The target is bacterial methionine–tRNA ligase: MARPIPGVLDVFSIHKKSCLGEVVVSEETETQEGESVESTALISFEDFTKVELRTARVLEVEPHPKADRLWLLKIDGGDEQRQIVAGVRSHYTADELLGKTIIVVWNLQPAKIRGVESRGMLLAVQDGEVVRLMGPDGKVAPGCRVG

The starting binder is a nanobody, numbered sequentially rather than by an antibody scheme: QVQLQESGGGLVQAGGSLRLSCAASGGTIRHNNVAWFRQAPGKAREFAAGIFPAVLFIDYEDSVKGRFTISRDNAKNTMYLQMNSLKPEDTAVYYCAATDSSDVMTSDTVGEIDYWGKGTQVTVSS

Co-folded model of the target and the binder:
């Protein structure tokens, strides 16, 4: 039996911790042909493919002028550079973020965050009070397809 | 369509605590921007606390920071407002709110919010 990994449920374990809270026995898979009312609704593969995920490199990190928990990140998405706003300032210093390759939802509608426009959303894992950015397992270029 | 139902309001002495709940039905709110607003007598509805997952941001109005804690339980499709060290000026109708928009919610965005609860009265006596 492999060790549990954060964010991965093991149906053979009834007392493991997971990012979904206390251990939940995962028996809901047998009835999930479109009727997942109790916990997680299913989506089609077609719906998933509407989301454009790509790698991006953090080029610049600046504090948000109106919020002490927000960073402004200038990111390189390969064919375009843009700015996003991310609430990871209490978890990452500017130096730790600079040069990092992250995964971004690229086609998210722009949002105004405390007066500053954000043109995408980075992906992160929250494990209790710990937040960790998602990124590739090794070096890759910015602008790669994620799927 | 998402429907929101608040509970947990009531009368409490100054210095006391209350926990408000907002249960969602008709759809999940686990990915939505969610917030609590409050409306004191004779005043506009104003932002109190919010969870904004797209930017990993939890925000509080200055007058409630350190006393109020917003949280949510995705398994129960419910959000909460723990209110400690209550003061008479916290007396208001409290509304839970959710939106499909990625914009953070503020007192200036009340007219743009997609889903509101009916409100629950909190009265803090001196």
């Amino acid at each position: 039996m492999a060790r549990p990994i954060p964010g991965v449920l093991d149906v053979f374990s009834i007392h493991k911790k997971s990012c979904l809270g206390e251990v939940v026995v995962s028996e809901e898979t047998e009835t999930q042909e479109g009727e997942s009312v109790e916990s997680t609704a299913l989506i089609s593969f077609e719906d998933f493919t509407k989301v454009e995920l790509r790698t991006a490199r953090v080029l610049e990190v600046e504090p948000h002028p109106k919020a002490d928990r927000l960073w402004l990140l200038k990111i390189d998405g390969g064919d375009e550079q843009r700015q996003i706003v991310a609430g990871v300032r209490s978890h990452y210093t500017a130096d730790e973020l600079l040069g990092k390759t992250i995964i971004v939802v690229w086609n998210l509608q722009p949002a105004k965050i405390r007066g500053v426009e954000s043109r995408g959303m980075l992906l992160a894992v929250q494990d209790g009070e710990v937040v960790r950015l998602m990124g590739p397992d090794g070096k890759v270029a910015p602008g790669c397809r994620v799927g | 369509q998402v429907q929101l139902q608040e509970s947990g309001g009531g009368l409490v002495q100054a210095g006391g605590s209350l926990r408000l709940s907002c249960a969602a039905s008709g759809g999940t709110i686990r990915h939505n921007n969610v917030a609590w607003f409050r409306q004191a007598p004779g005043k506009a509805r104003e932002f109190a606390a919010g969870i904004f997952p797209a930017v990993l941001f939890i925000d509080y109005e200055d007058s409630v920071k350190g006393r109020f804690t917003i949280s949510r339980d995705n398994a129960k499709n419910t959000m909460y407002l723990q209110m400690n060290s209550l003061k008479p000026e916290d007396t208001a109708v409290y509304y839970c709110a959710a939106t499909d928009s990625s914009d953070v919610m503020t007192s200036d965005t009340v007219g743009e919010i997609d889903y509101w609860g009916k409100g629950t009265q909190v009265t803090v006596s001196s």

All structures and binding outcomes here are model predictions, so experiments might show otherwise.

In the binder's CDR2, Val55 rests against target Val85 and Ile113, and its backbone hydrogen-bonds to that of target Gly87. Does V55T sacrifice predicted binding strength? Yes, strength is lost, and the variant has no reliable pose. Threonine may put a hydroxyl where the surface prefers a methyl, though there are no contacts to confirm this. The starting design remains the template, the best design so far, on which each variant is built.

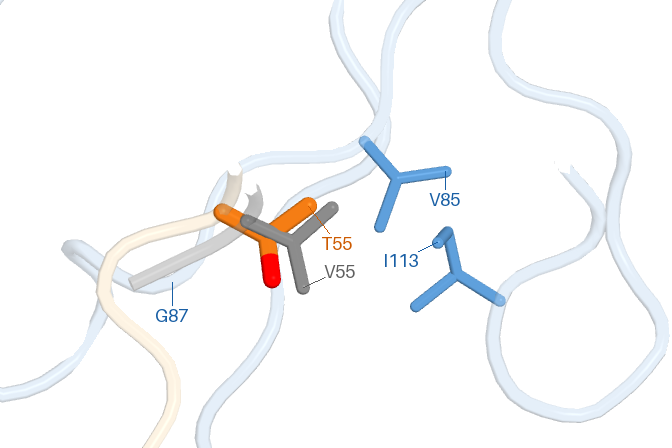
V55T beside target Val85, Gly87 and Ile113, with the old side chain gray, the new one orange and target residues blue. Dashes in these pictures mark polar contacts in a single prediction; the text counts only contacts that most of the models share.

Binder Arg30 in CDR1 grazes target Ser39, while Phe57 in CDR2 lies against target Arg69 and Leu70. Should R30I with F57Y be considered a gain-of-binding variant? No, the predicted effect is neutral, and the template stays. Ile30 finds no lasting contact, Tyr57 keeps phenylalanine's partners, and binder Leu56 loses touch with target Gly87. Either aromatic ring seems acceptable, although neither substitution is tested alone.

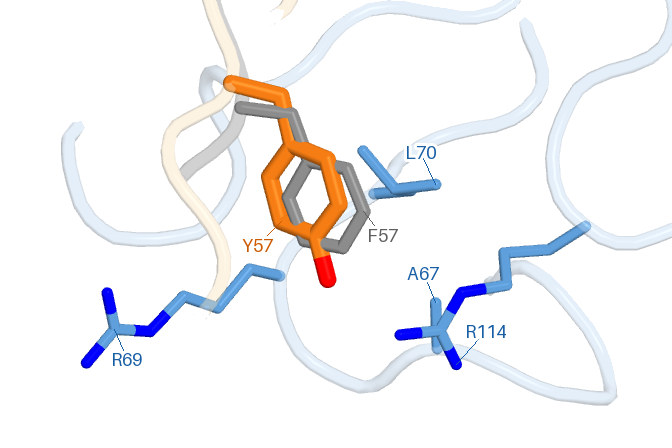
F57Y with target Ala67, Arg69, Leu70 and Arg114.

Suppose V55Q replaced the binder valine that meets target Val85, Gly87 and Ile113. Would the nanobody become a poorer binder? No, it is predicted to be about as good as before, and the template is unchanged. Gln55 loses Val85 but keeps Ile113 and the backbone bond to Gly87. Polarity alone therefore cannot explain the threonine result; perhaps the longer glutamine packs with its methylenes while holding its polar end clear.

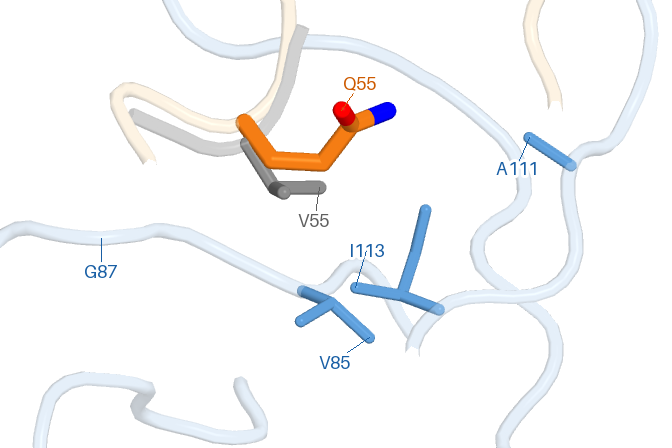
V55Q among target Val85, Gly87, Ala111 and Ile113.

Binder Ala54 in CDR2 touches target Met121, and Ser102 in CDR3 touches target Ala111. If we introduce A54Y and S102R, does binding go down? No, it is predicted to go up, and this variant becomes the template. In a shifted pose, Tyr54 still meets Met121, while Arg102 lies along target Leu108 and Ala111 and hydrogen-bonds to the Gly120 backbone. Binder Phe57 also gains target Ala67. The larger side chains probably cover more nonpolar surface, but neither can be credited separately.

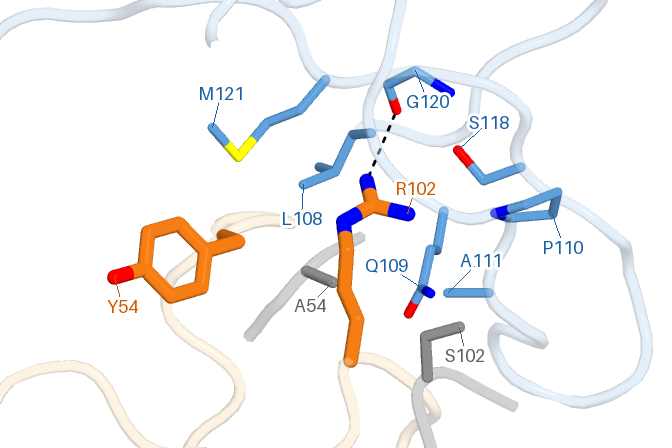
A54Y and S102R with target Leu108, Ala111, Gly120 and Met121.

Binder Arg30 now brushes target Thr40. How would you characterise the binding outcome of R30K? Predicted binding is essentially unchanged, so the template keeps arginine. The pose moves and Lys30 only skims target Val23, suggesting that neither positive side chain contributes much.

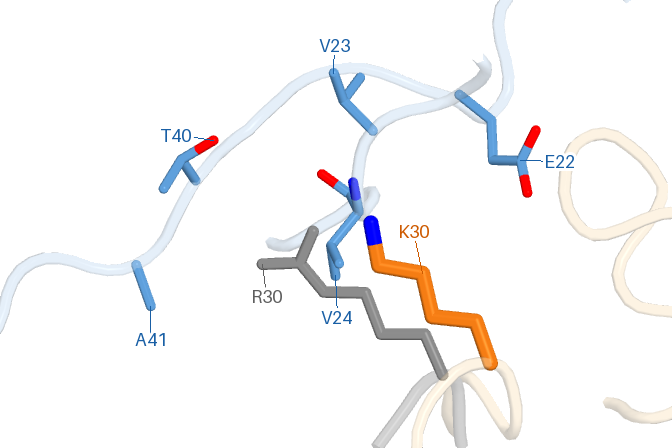
R30K near target Glu22, Val23 and Thr40.

Binder Ile51 in CDR2 has no consistent target contact, whereas Asp103 in CDR3 leans on target Lys112 and hydrogen-bonds to its backbone. How do I51D and D103Y together alter the interaction? The modelled interaction is greatly diminished, with no dependable pose, and both are discarded. Aspartate at 51 might unsettle the nanobody's own packing, or tyrosine at 103 might break the bond to Lys112; this variant cannot separate the two.

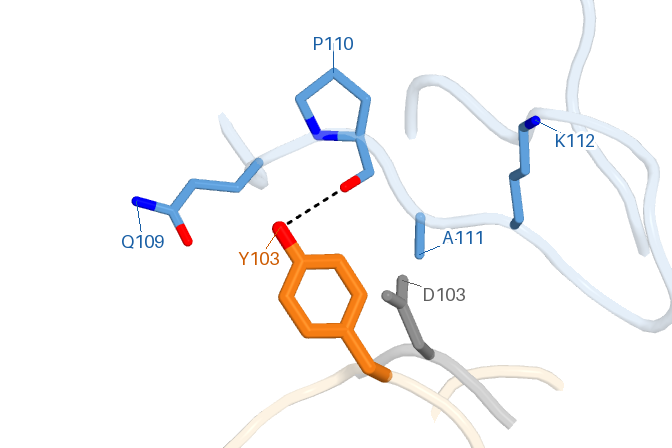
D103Y beside target Pro110, Ala111 and Lys112.

In the template, binder Phe57 nestles among target Ala67, Leu70 and Arg114. Does F57K sacrifice binding strength? Yes, predicted strength falls sharply, so phenylalanine stays. No trustworthy pose emerges. Lysine lacks the broad ring shared by phenylalanine and tyrosine, and its positive charge is probably unwelcome near target Arg69 and Arg114.

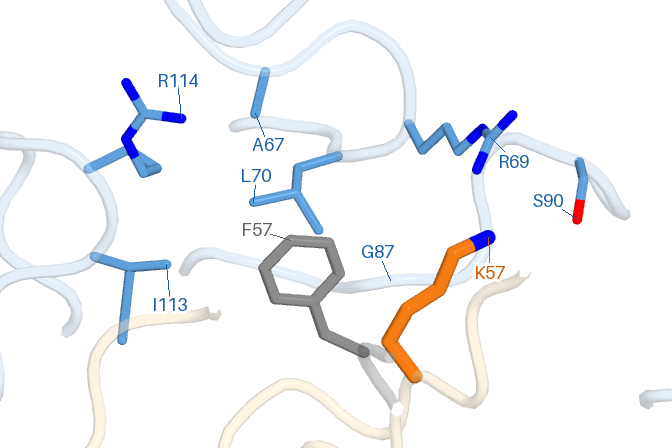
F57K among target Ala67, Arg69, Leu70 and Arg114.

Return to binder Arg30 and its faint contact with target Thr40. Should R30Y count as a gain-of-binding variant? No, computed binding is about the same, and the template stands. The pose shifts, and Tyr30 has no stable partner on the target. This position appears too peripheral for its chemistry to matter much.

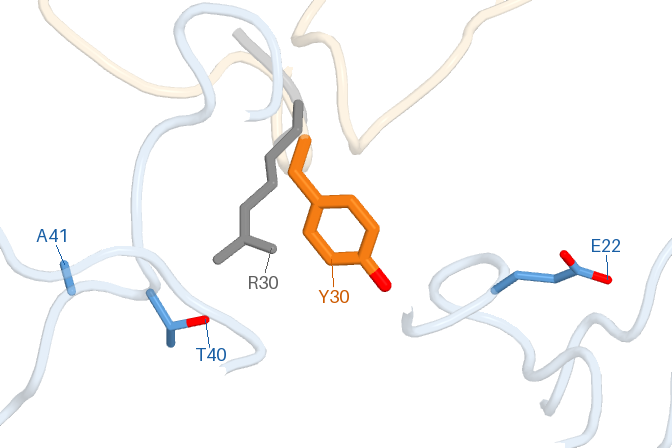
R30Y near target Glu22, Thr40 and Ala41.

Binder Val104 in CDR3 sits against target Ile113 and pairs backbone to backbone with target Lys112. Suppose V104D were present: would this be a poorer binder? No, it is predicted to be a better one, and it becomes the template. Asp104 keeps those contacts and adds target Arg114, through packing, a salt bridge and a hydrogen bond to the arginine's backbone. As the pose adjusts, binder Asp59 also settles against Arg114. A short carboxylate seems well placed to engage both the main chain and the charge.

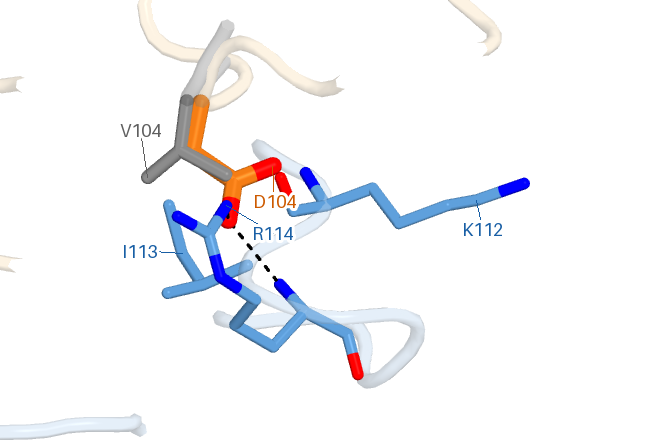
V104D with target Lys112, Ile113 and Arg114.

Binder Asp104 now engages target Lys112, Ile113 and Arg114. So if we introduce D104Y, does binding go down? Yes, the prediction drops steeply, and aspartate is retained. Tyr104 merely rests on Arg114. In the displaced pose, binder Asn74 reaches target Glu27, but Tyr54 leaves target Met121 and Phe57 leaves target Ala67 and Arg114. The ring is probably too bulky to let the loop lie close.

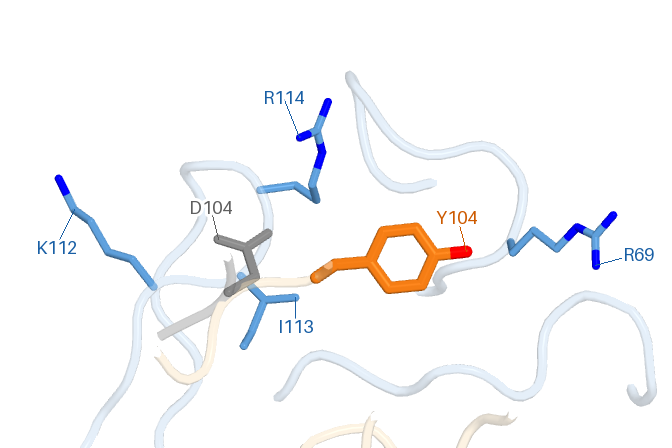
D104Y with target Arg69, Lys112, Ile113 and Arg114.

Binder Asp104 meets target Arg114 through both its charge and a hydrogen bond. What is the binding outcome of D104E, which adds a methylene? Predicted binding is severely impaired, and the template stays. Glu104 keeps the salt bridge but loses target Ile113 and the bonds to the target backbone. The binder shifts, bringing Ile58 to target Gln126 and Asp59 into a salt bridge with target Arg69, while Tyr54 loses target Met121 and Phe57 loses target Ala67 and Leu70. Charge apparently cannot compensate for extra length.

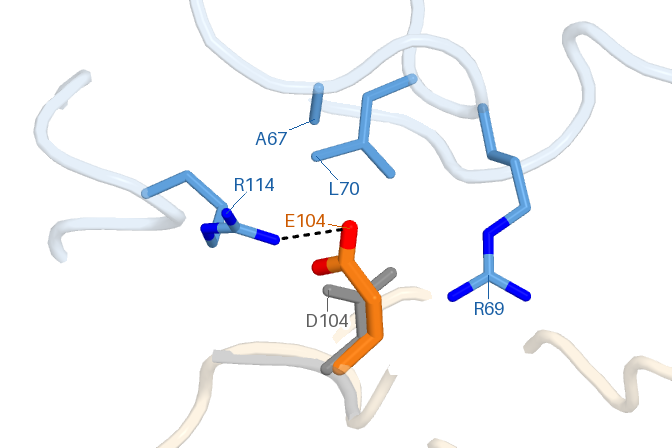
D104E, with the old binder laid onto the new pose, beside target Ala67, Arg69, Leu70 and Arg114.

Binder Ile58 in CDR2 scarcely reaches target Arg69, while Asp104 runs along target Lys112 to Arg114. How does I58V with D104N alter the interaction? It is predicted to be diminished, so neither is kept. Val58 remains marginal. Asn104 retains Ile113 and the bond to the Arg114 backbone, but loses the salt bridge and the Lys112 bond, and neither it nor binder Asp59 packs against Arg114. These losses point toward position 104, although I58V cannot be excluded.

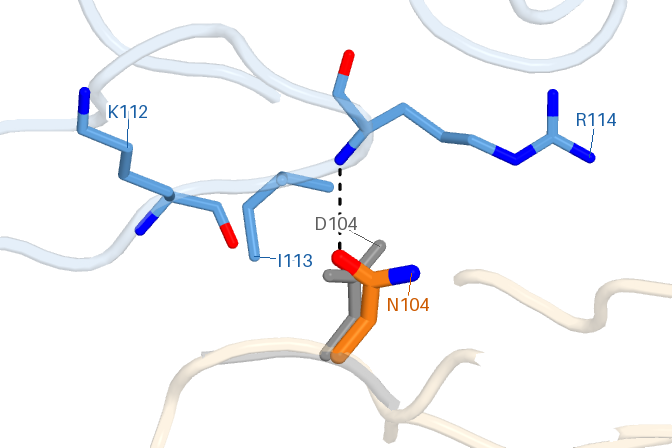
D104N beside target Lys112, Ile113 and Arg114.

Consider again binder Asp104, with its backbone bonds and its salt bridge to target Arg114. Does D104S sacrifice binding strength? No, predicted strength is roughly preserved, though the template keeps aspartate. Ser104 has no salt bridge, yet it holds target Ile113 and the bonds to the Lys112 and Arg114 backbones. With a shift in pose, binder Asp103 gains target Ala111. Compact size and hydrogen bonding thus seem more important here than charge.

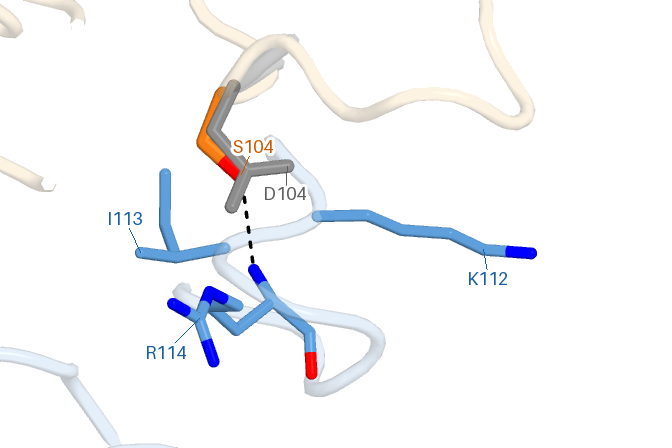
D104S alongside target Lys112, Ile113 and Arg114.

Binder Arg102 lies across target Leu108 and Ala111, and in this template hydrogen-bonds to the backbone of target Gln109. Should R102W be considered a gain-of-binding variant? Yes, it gains predicted binding and becomes the template. Trp102 keeps those contacts and adds target Pro110 and Met121, while binder Asp103 moves its packing from target Lys112 to Ala111. The broad indole likely covers this hydrophobic patch more fully, and it can still donate a hydrogen bond.

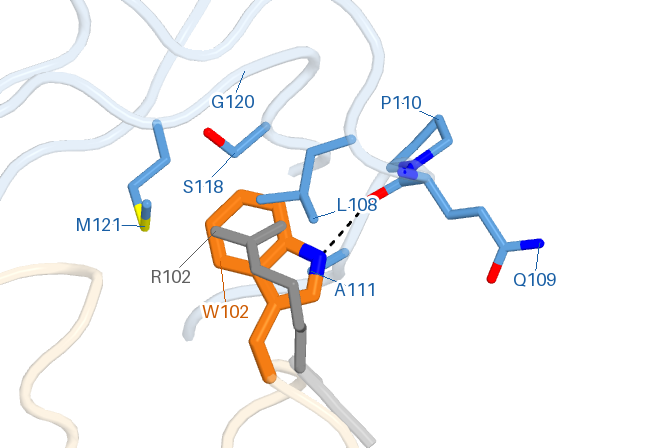
R102W among target Leu108, Gln109, Pro110, Ala111 and Met121.

With Trp102 in place, binder Asp104 still holds target Lys112, Ile113 and Arg114. Would D104L make this a poorer binder? Yes, it is predicted to be poorer, so aspartate stays. The nanobody takes a different pose, in which Leu104 touches Ile113 and Arg114 without the hydrogen bonds or salt bridge. Nonpolar packing seems unable to replace them.

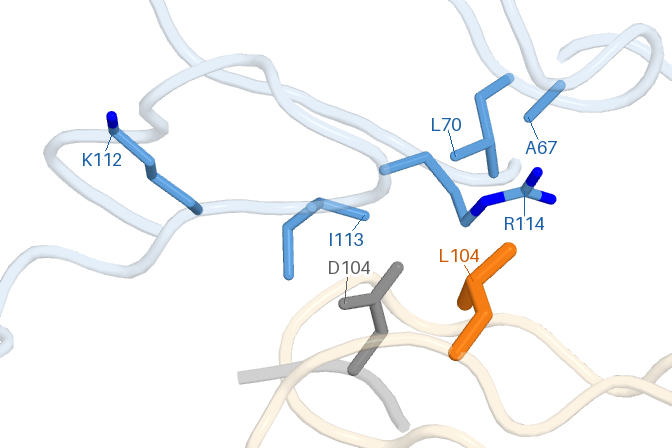
D104L with target Ala67, Leu70, Lys112, Ile113 and Arg114.

The best design overall carries A54Y, S102W and V104D relative to the start: QVQLQESGGGLVQAGGSLRLSCAASGGTIRHNNVAWFRQAPGKAREFAAGIFPYVLFIDYEDSVKGRFTISRDNAKNTMYLQMNSLKPEDTAVYYCAATDSWDDMTSDTVGEIDYWGKGTQVTVSS

It is predicted to bind far better than the starting nanobody, with moderate confidence in the modelled interface.

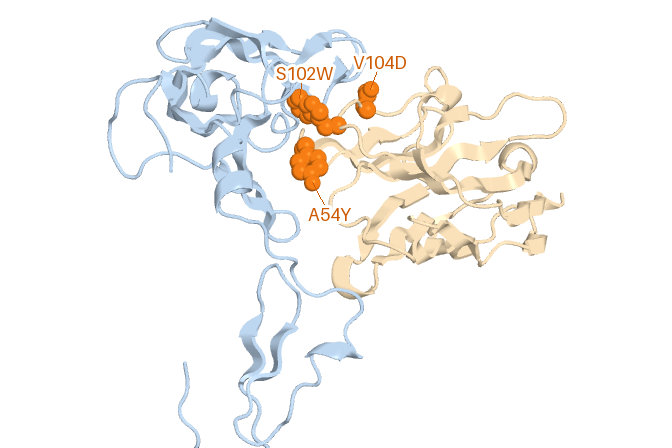
The final complex, with the target pale blue, the binder pale orange and the side chains from A54Y, S102W and V104D as orange spheres.

For this target, the predictions favor an interface carried by CDR2 and CDR3. In CDR3, they favor a broad aromatic, tryptophan, at 102 over target Leu108, Pro110, Ala111 and Met121, and a compact hydrogen-bonding residue at 104, aspartate or serine, along target Lys112 to Arg114. In CDR2, they favor an aromatic ring at 57 against target Leu70, and valine or glutamine at 55 beside target Ile113 and Gly87. Binder Tyr54 on target Met121, Asp59 paired with target Arg114 and Asp103 bonded to target Lys112 are reasonable to keep, though none is tested alone. Binder position 30 appears tolerant.

The predictions argue against threonine at 55, lysine at 57, and tyrosine, glutamate or leucine at 104, as well as I51D with D103Y and I58V with D104N. Near target Arg114, they favor a close fit to the backbone over complementary charge alone.